# Refining a three-helix minibinder against a Bacillales thioredoxin-like protein

The target was a thiol-disulfide isomerase/thioredoxin from Bacillales, a member of a family known for exchanging disulfide bonds. The sequence used may be a single domain of the protein.

Target sequence: MQEITSTELNQSLQEKESVALFVYTPMCGTCKLAARMLDIMHETLPTVPLYQININTAPALAEQWQVTSVPALLIFHRNELLERHYAIQSVGFLYDVLKPLA

The starting design was a minibinder of 92 residues.

Starting design: GKEDEMEKIIEKLIELLLDLLEEAMEEGNDKVIKVIVKLLKEIDGGKLSVENLEAFIKIFKEFEKENPDLREEYRDIIEALEELAEAIKEEQ

This is the structural model for those sequences.
């Protein structure tokens, strides 16, 4: 997955109809498992605009989009947050969430 | 309709492949992971042909022989692939 900044996120939200954003911290075991599943799923669905961001580099993001825990998967459509997922349980779950963005 | 039947076969195949992918990831079986990801990409890209499906059937039959503990899982996938190949042949 491509690492992005808050500025790059805002630009992508203006340019793309849909964006998936994985929000994490570096010293987070469950984030590492989720990231591995997302990397495999992105290989499966390469046209999905899927990015990741270290929330420590974007502290305003948590308040703006009401992210209360990591790992988190945020689904945006036309600059609106439609889905906020904290239970990243399986590759089957991720396929169902990401396939509509492909 | 025929499109509905083919869609149901594809939906079941995707479900079976995602279940096996989860198991392959837990076991660290990179060879199986690669094959499943390639097949899922071809399903999503709409690039399934009888020739491609038959190549995957052959690969999954080898996996079945190599890992008897997962025989049922591989057989379910093989049967779904055979069903899909037959459905495509009937449409041609």
């Amino acid at each position: 997955m491509q690492e992005i900044t808050s500025t790059e996120l805002n630009q992508s939200l203006q340019e793309k109809e849909s964006v998936a954003l994985f929000v994490y911290t570096p010293m987070c075991g469950t984030c590492k498992l989720a990231a591995r599943m997302l990397d495999i799923m992105h290989e499966t669905l390469p046209t999905v605009p899927l990015y990741q961001i270290n929330i420590n580099t974007a502290p305003a993001l948590a308040e703006q989009w009401q992210v209360t825990s990591v790992p988190a998967l945020l689904i945006f459509h036309r600059n609106e947050l439609l889905e906020r997922h904290y239970a990243i349980q399986s590759v089957g779950f991720l396929y169902d969430v990401l396939k509509p963005l492909a | 309709g025929k499109e509905d039947e083919m869609e149901k076969i594809i939906e079941k195949l995707i479900e079976l492949l995602l279940d096996l992918l989860e198991e392959a990831m837990e076991e660290g079986n990179d060879k199986v992971i690669k094959v499943i990801v390639k097949l899922l990409k071809e399903i999503d890209g709409g690039k399934l042909s009888v020739e491609n499906l038959e190549a995957f059937i052959k690969i999954f039959k080898e996996f079945e022989k190599e890992n008897p503990d997962l025989r049922e899982e591989y057989r379910d996938i093989i049967e779904a692939l055979e069903e899909l190949a037959e459905a495509i042949k009937e449409e041609q």

In its predicted pose, the binder met the target through its first two helices. On helix 1, I14 and L18 packed against the target's Y95, L21 lay on I40 and V91, and M25 reached M37, I40 and V91. Among these hydrophobic side chains sat one charged residue, E22, which packed on S90 and V91 and hydrogen-bonded to the backbone of V91. On helix 2, V37 touched the target's E43 and L40 touched T44, while D44 packed on L45, Y95 and K99, with a hydrogen bond to Y95 and a salt bridge to K99.

All structures and outcomes here were computed, not measured: each verdict came from a model's scoring of the predicted interface, and no assay was run. "The reference" means the best design so far, beginning with the starting design.

## 1. L21I/E22R/L40R

Round 1 combined three substitutions at the interface, L21I and E22R on helix 1 and L40R on helix 2. The variant underperformed the reference in silico by a wide margin. In the reference, L21 packed on the target's I40 and V91, E22 held the backbone of V91, and L40 covered T44. The model could not place the variant reliably, so no new contacts can be described. Reversing the charge at E22 and putting a charge in place of L40 may both have hurt, but the round does not separate them from the milder L21I.

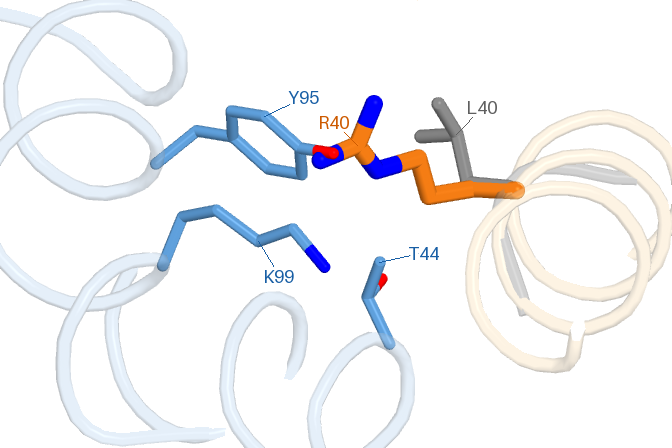
Close-up of L40R laid onto the earlier design's pose, with the old side chain in gray, the new one in orange and the target's T44, Y95 and K99 in blue. In every panel, a dashed line is a polar contact in that particular model; a bond that most other predictions lack is treated as absent in the text.

## 2. K41L

Round 2 tested the single substitution K41L on helix 2. It was predicted to bind worse than the reference. K41 had made only marginal contact with the target's E43 and T44, and the leucine variant gave no trustworthy pose. Leucine gives up lysine's positive charge beside the acidic E43, a plausible reason for the loss, though the weak starting contacts do not establish it.

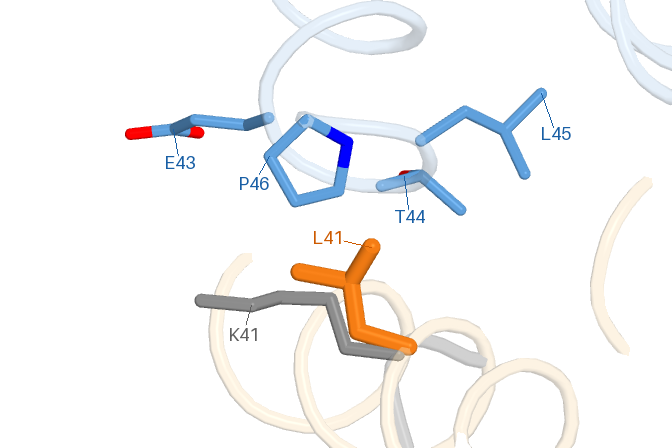
Close-up of K41L laid onto the earlier design's pose, with the target's E43, T44, L45 and P46.

## 3. L18S/E22G/D44E

Round 3 joined L18S and E22G on helix 1 with D44E on helix 2. The combination was predicted to destabilize the complex severely. It replaced the leucine on Y95, removed the side chain that hydrogen-bonded to the backbone of V91, and lengthened the acid that paired with K99. The binding mode was not recovered with confidence. Serine and glycine offer far less to pack with than the residues they replaced, which probably contributed. D44E kept the negative charge, and its own effect remains unknown.

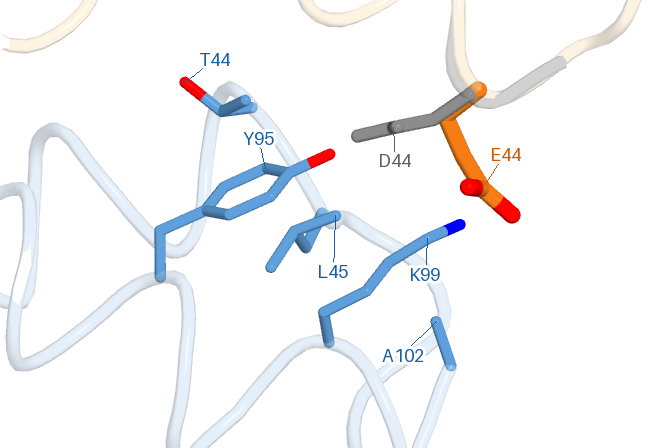
Close-up of D44E laid onto the earlier design's pose, with the target's T44, L45, Y95, K99 and A102.

## 4. E22L

Round 4 examined position 22 alone, through E22L. The variant underperformed the reference in silico. E22 had packed on the target's S90 and V91 while its side chain hydrogen-bonded to the backbone of V91; for L22 the model offered no dependable contacts. Leucine's side chain cannot form a hydrogen bond, so the loss of that bond is a likely cause.

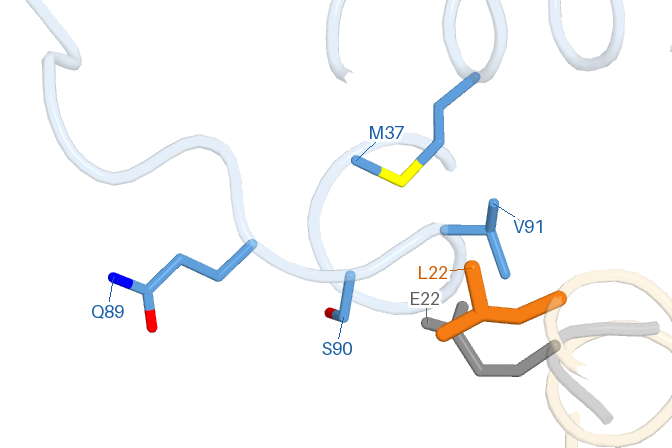
Close-up of E22L, with the target's M37, Q89, S90 and V91.

## 5. K41R/K61E/N67I

Round 5 combined K41R on helix 2 with K61E on helix 3 and N67I in a loop. The triple variant outperformed the reference in silico and became the new reference. Where K41 had only grazed the target, R41 packed on E43, T44 and P46 and hydrogen-bonded to the backbone of E43. Neither position 61 nor position 67 had a steady target contact before or after. The contacts therefore point to R41, but the three substitutions were never tested apart. The gain came even though D44 lost its hydrogen bond to Y95.

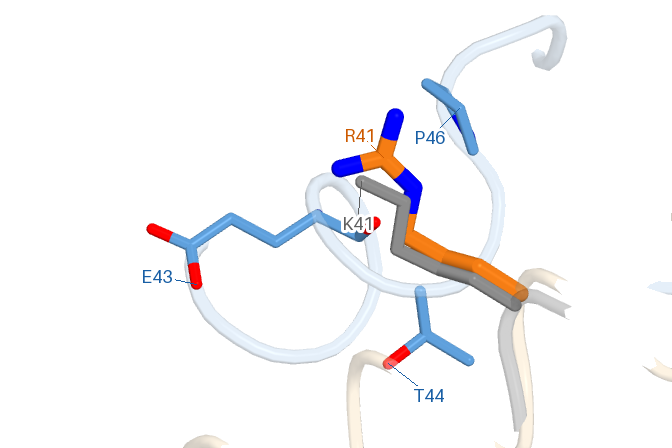
Close-up of K41R, with the target's E43, T44 and P46.

## 6. R41L

Round 6 returned to position 41 with R41L. It was predicted to bind far worse than the reference. The arginine's packing on E43, T44 and P46 and its hydrogen bond to the backbone of E43 had no confident replacement in the variant. As with K41L, a nonpolar side chain could supply neither the positive charge nor the hydrogen bond, which probably explains the drop.

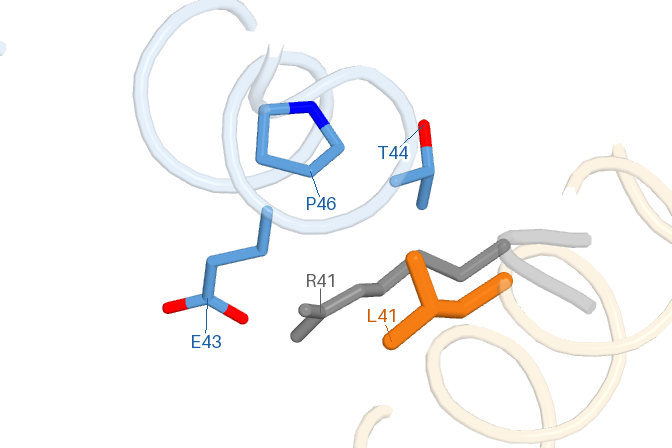
Close-up of R41L, with the target's E43, T44 and P46.

## 7. E22K

Round 7 placed a lysine at position 22, as E22K. The complex was predicted to be strongly destabilized. E22's contacts with S90 and V91, including the hydrogen bond to V91's backbone, could not be confirmed for K22. Lysine is polar, so polarity alone was evidently not enough here; its positive charge may be what this site tolerates poorly.

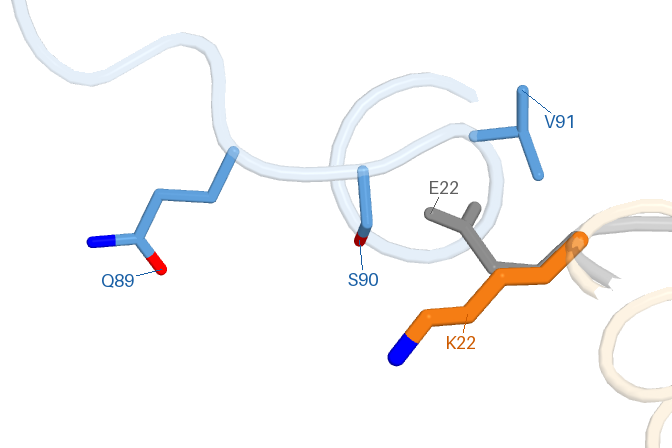
Close-up of E22K, with the target's Q89, S90 and V91.

## 8. L18N

Round 8 tested L18N, in the middle of helix 1's contact surface. The variant fell far below the reference in silico. In the reference, L18 packed on the target's G92 and Y95, but the model lost confidence in the pose once asparagine was there. Asparagine is polar and a poor partner for the aromatic ring of Y95, a reasonable explanation for the result.

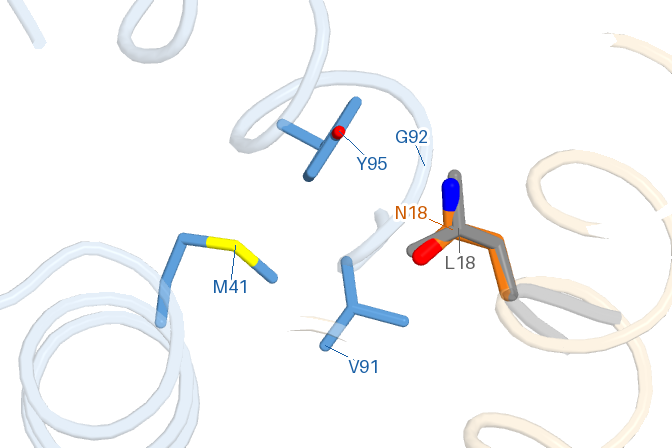
Close-up of L18N laid onto the earlier design's pose, with the target's M41, V91, G92 and Y95.

## 9. R41Y

Round 9 put an aromatic residue at position 41, as R41Y. It was predicted to bind much worse than the reference. R41 had combined packing on E43, T44 and P46 with a hydrogen bond to E43's backbone, and no reliable pose showed tyrosine doing the same. Tyrosine can pack and hydrogen-bond, but it carries no positive charge to set beside E43, which may be what was missed.

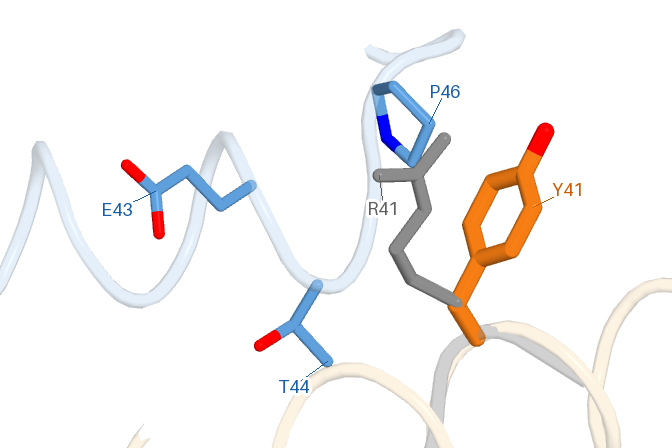
Close-up of R41Y laid onto the earlier design's pose, with the target's E43, T44 and P46.

## 10. L18Y/L21Y/L40E

Round 10 joined L18Y and L21Y on helix 1 with L40E on helix 2. Together they underperformed the reference in silico by a large margin. The three leucines had covered G92 and Y95, I40 and V91, and T44 respectively, and none of these contacts could be traced confidently in the variant. Two bulkier, partly polar rings and a buried-side charge replaced compact hydrophobic residues. Any of them could be responsible.

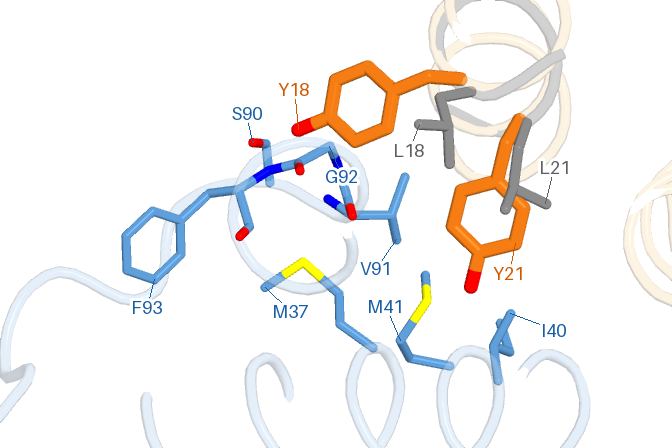
Close-up of L21Y and L18Y laid onto the earlier design's pose, with the target's M37, I40, M41, S90, V91, G92 and F93.

## 11. L18F/L40A/D44G

Round 11 tested L18F, L40A and D44G together. The variant was predicted to bind worse than the reference. F18 kept G92 and Y95 and added M41 and V91, so the larger ring did find more to touch. Elsewhere, contact shrank: A40 only brushed T44, G44 lost the packing on L45 and the salt bridge with K99, and L21 no longer packed on I40. Those losses probably outweighed what phenylalanine gained, although L18F was not judged on its own.

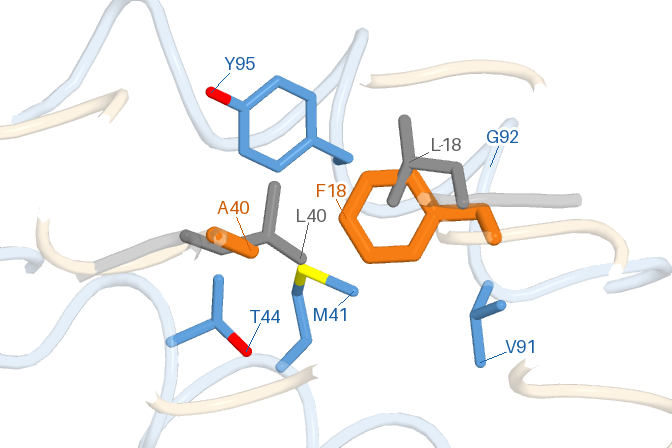
Close-up of L18F and L40A, with the target's M41, T44, V91, G92 and Y95.

## 12. E15R

Round 12 made one change on helix 1, E15R. It outperformed the reference in silico by a wide margin and became the new reference. E15 had made no steady contact with the target, whereas R15 formed a salt bridge with the target's D96. Since this was a single substitution, the predicted gain belongs to it. Swapping a negative charge for a positive one near an acidic target residue offers a simple explanation.

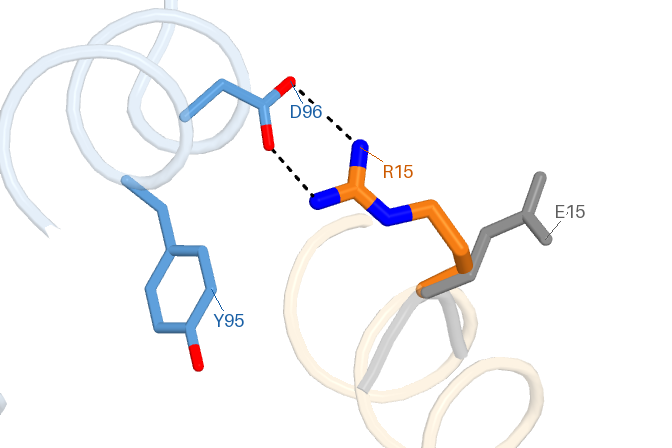
Close-up of E15R, with the target's Y95 and D96.

## 13. E22Q/N29E/V37T

Round 13 combined E22Q on helix 1, N29E in a loop and V37T on helix 2. Its predicted binding was about level with the reference, which was retained. Q22 kept the packing on S90 and V91 and the hydrogen bond to V91's backbone, T37 still touched E43 and T44, and position 29 had no steady contact either way. The unchanged contacts fit the unchanged outcome.

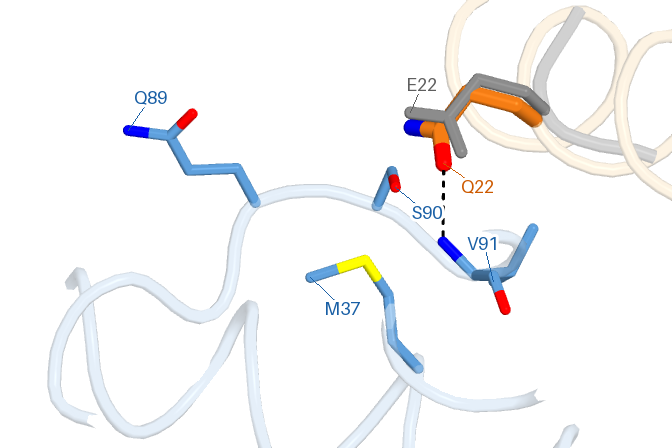
Close-up of E22Q, with the target's M37, Q89, S90 and V91.

## 14. E22Q

Round 14 tested E22Q by itself. Again the variant was predicted to perform about as well as the reference, without displacing it. Glutamine reproduced every listed contact of E22, which suggests that this position needs a hydrogen-bonding side chain of this shape more than a negative charge. M25 also gained packing on the target's R36 and a hydrogen bond to it from its own backbone, but this brought no clear predicted benefit.

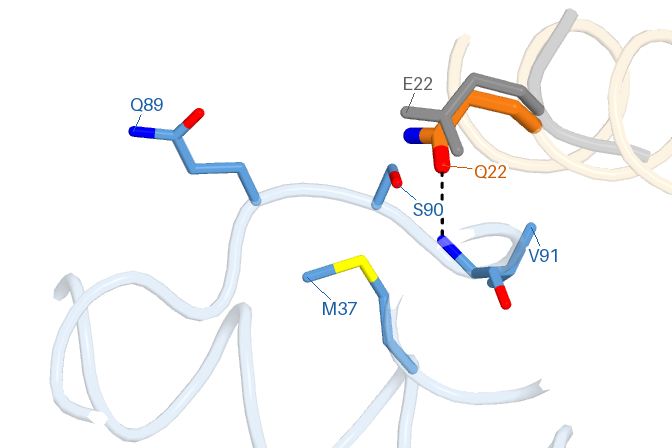
Close-up of E22Q in the single-substitution variant, with the target's M37, Q89, S90 and V91.

## 15. E22S/M25G/V37W

Round 15 joined E22S and M25G on helix 1 with V37W on helix 2. The combination was predicted to destabilize the complex by a large margin. It shortened the side chain that held V91's backbone, removed the methionine that packed on M37, I40 and V91, and put a bulky ring where valine had met E43 and T44. The resulting contacts were too uncertain to read. Lost hydrophobic contact at position 25 is one likely contributor among three.

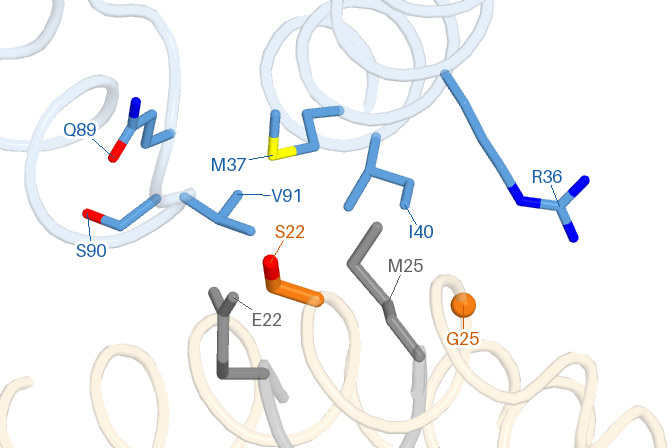
Close-up of E22S and M25G, with the target's R36, M37, I40, Q89, S90 and V91.

## 16. L18V/V37A/R41S

Round 16 trimmed three side chains, with L18V, V37A and R41S. The variant ranked far below the reference in silico. V18 kept Y95 but lost G92, A37 made only slight contact with E43 and T44, and S41 still packed on T44 and P46 without the hydrogen bond to E43's backbone. E22, though unaltered, lost its packing on S90 and its hydrogen bond to V91, while I33 gained contact with I40. Smaller side chains probably left the interface less well filled, but the share of each is unknown.

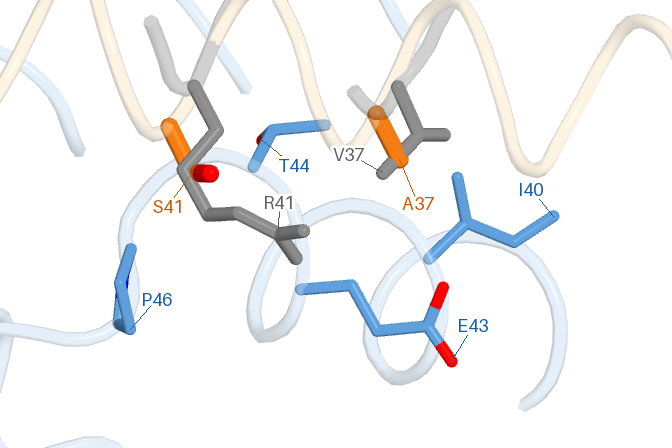
Close-up of R41S and V37A, with the target's I40, E43, T44 and P46.

## 17. The final design

The best design was therefore the one set in round 12, which carried E15R, K41R, K61E and N67I. It was predicted to bind far better than the starting design, with a confidently modelled interface.

Final design: GKEDEMEKIIEKLIRLLLDLLEEAMEEGNDKVIKVIVKLLREIDGGKLSVENLEAFIKIFEEFEKEIPDLREEYRDIIEALEELAEAIKEEQ

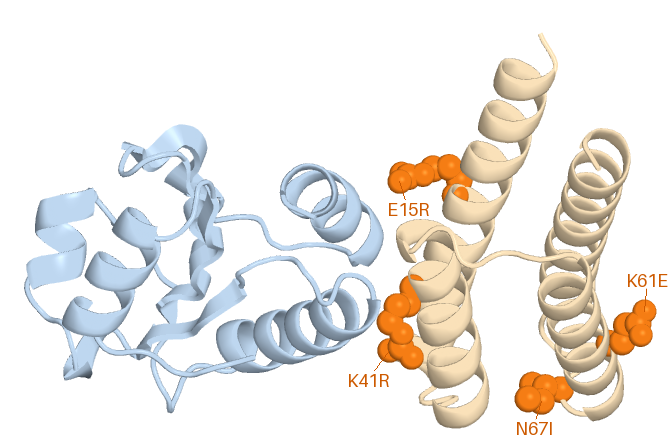
The whole final complex, with the target in pale blue, the binder in pale orange and the side chains that differ from the start as orange spheres.

## 18. What this target wants from a binder

The predictions favored a hydrophobic strip on helix 1 facing the target's I40, V91, G92 and Y95. I14, L18, L21 and M25 supplied it. Leucine was the best residue tried at position 18: asparagine failed there alone, while serine, tyrosine, phenylalanine and valine appeared only in combinations that lost. Changes to L21, M25 and L40 were likewise tested only in losing combinations, so keeping these residues is the cautious choice, not a proven need.

Within that strip, position 22 called for a side chain that hydrogen-bonds to the backbone of V91. Glutamate and glutamine served equally well; leucine and lysine did not.

Charge mattered at the edges. Arginine at position 15, paired with the target's D96, gave the clearest predicted gain. Arginine at position 41, beside E43, T44 and P46, was part of the other improvement, and replacing it with leucine or tyrosine was costly. D44 offered a salt bridge to K99, though its replacements were never tested alone. At position 37, valine could become threonine without apparent cost, at least alongside E22Q and N29E, whereas tryptophan and alanine occurred only in variants that fell far behind.

Overall, the predictions favored compact hydrophobic residues against the target's nonpolar patch, positive charges near D96 and E43, and a negative one near K99. They counseled against polar substitutions at position 18, a positive charge at position 22 and the loss of arginine at position 41.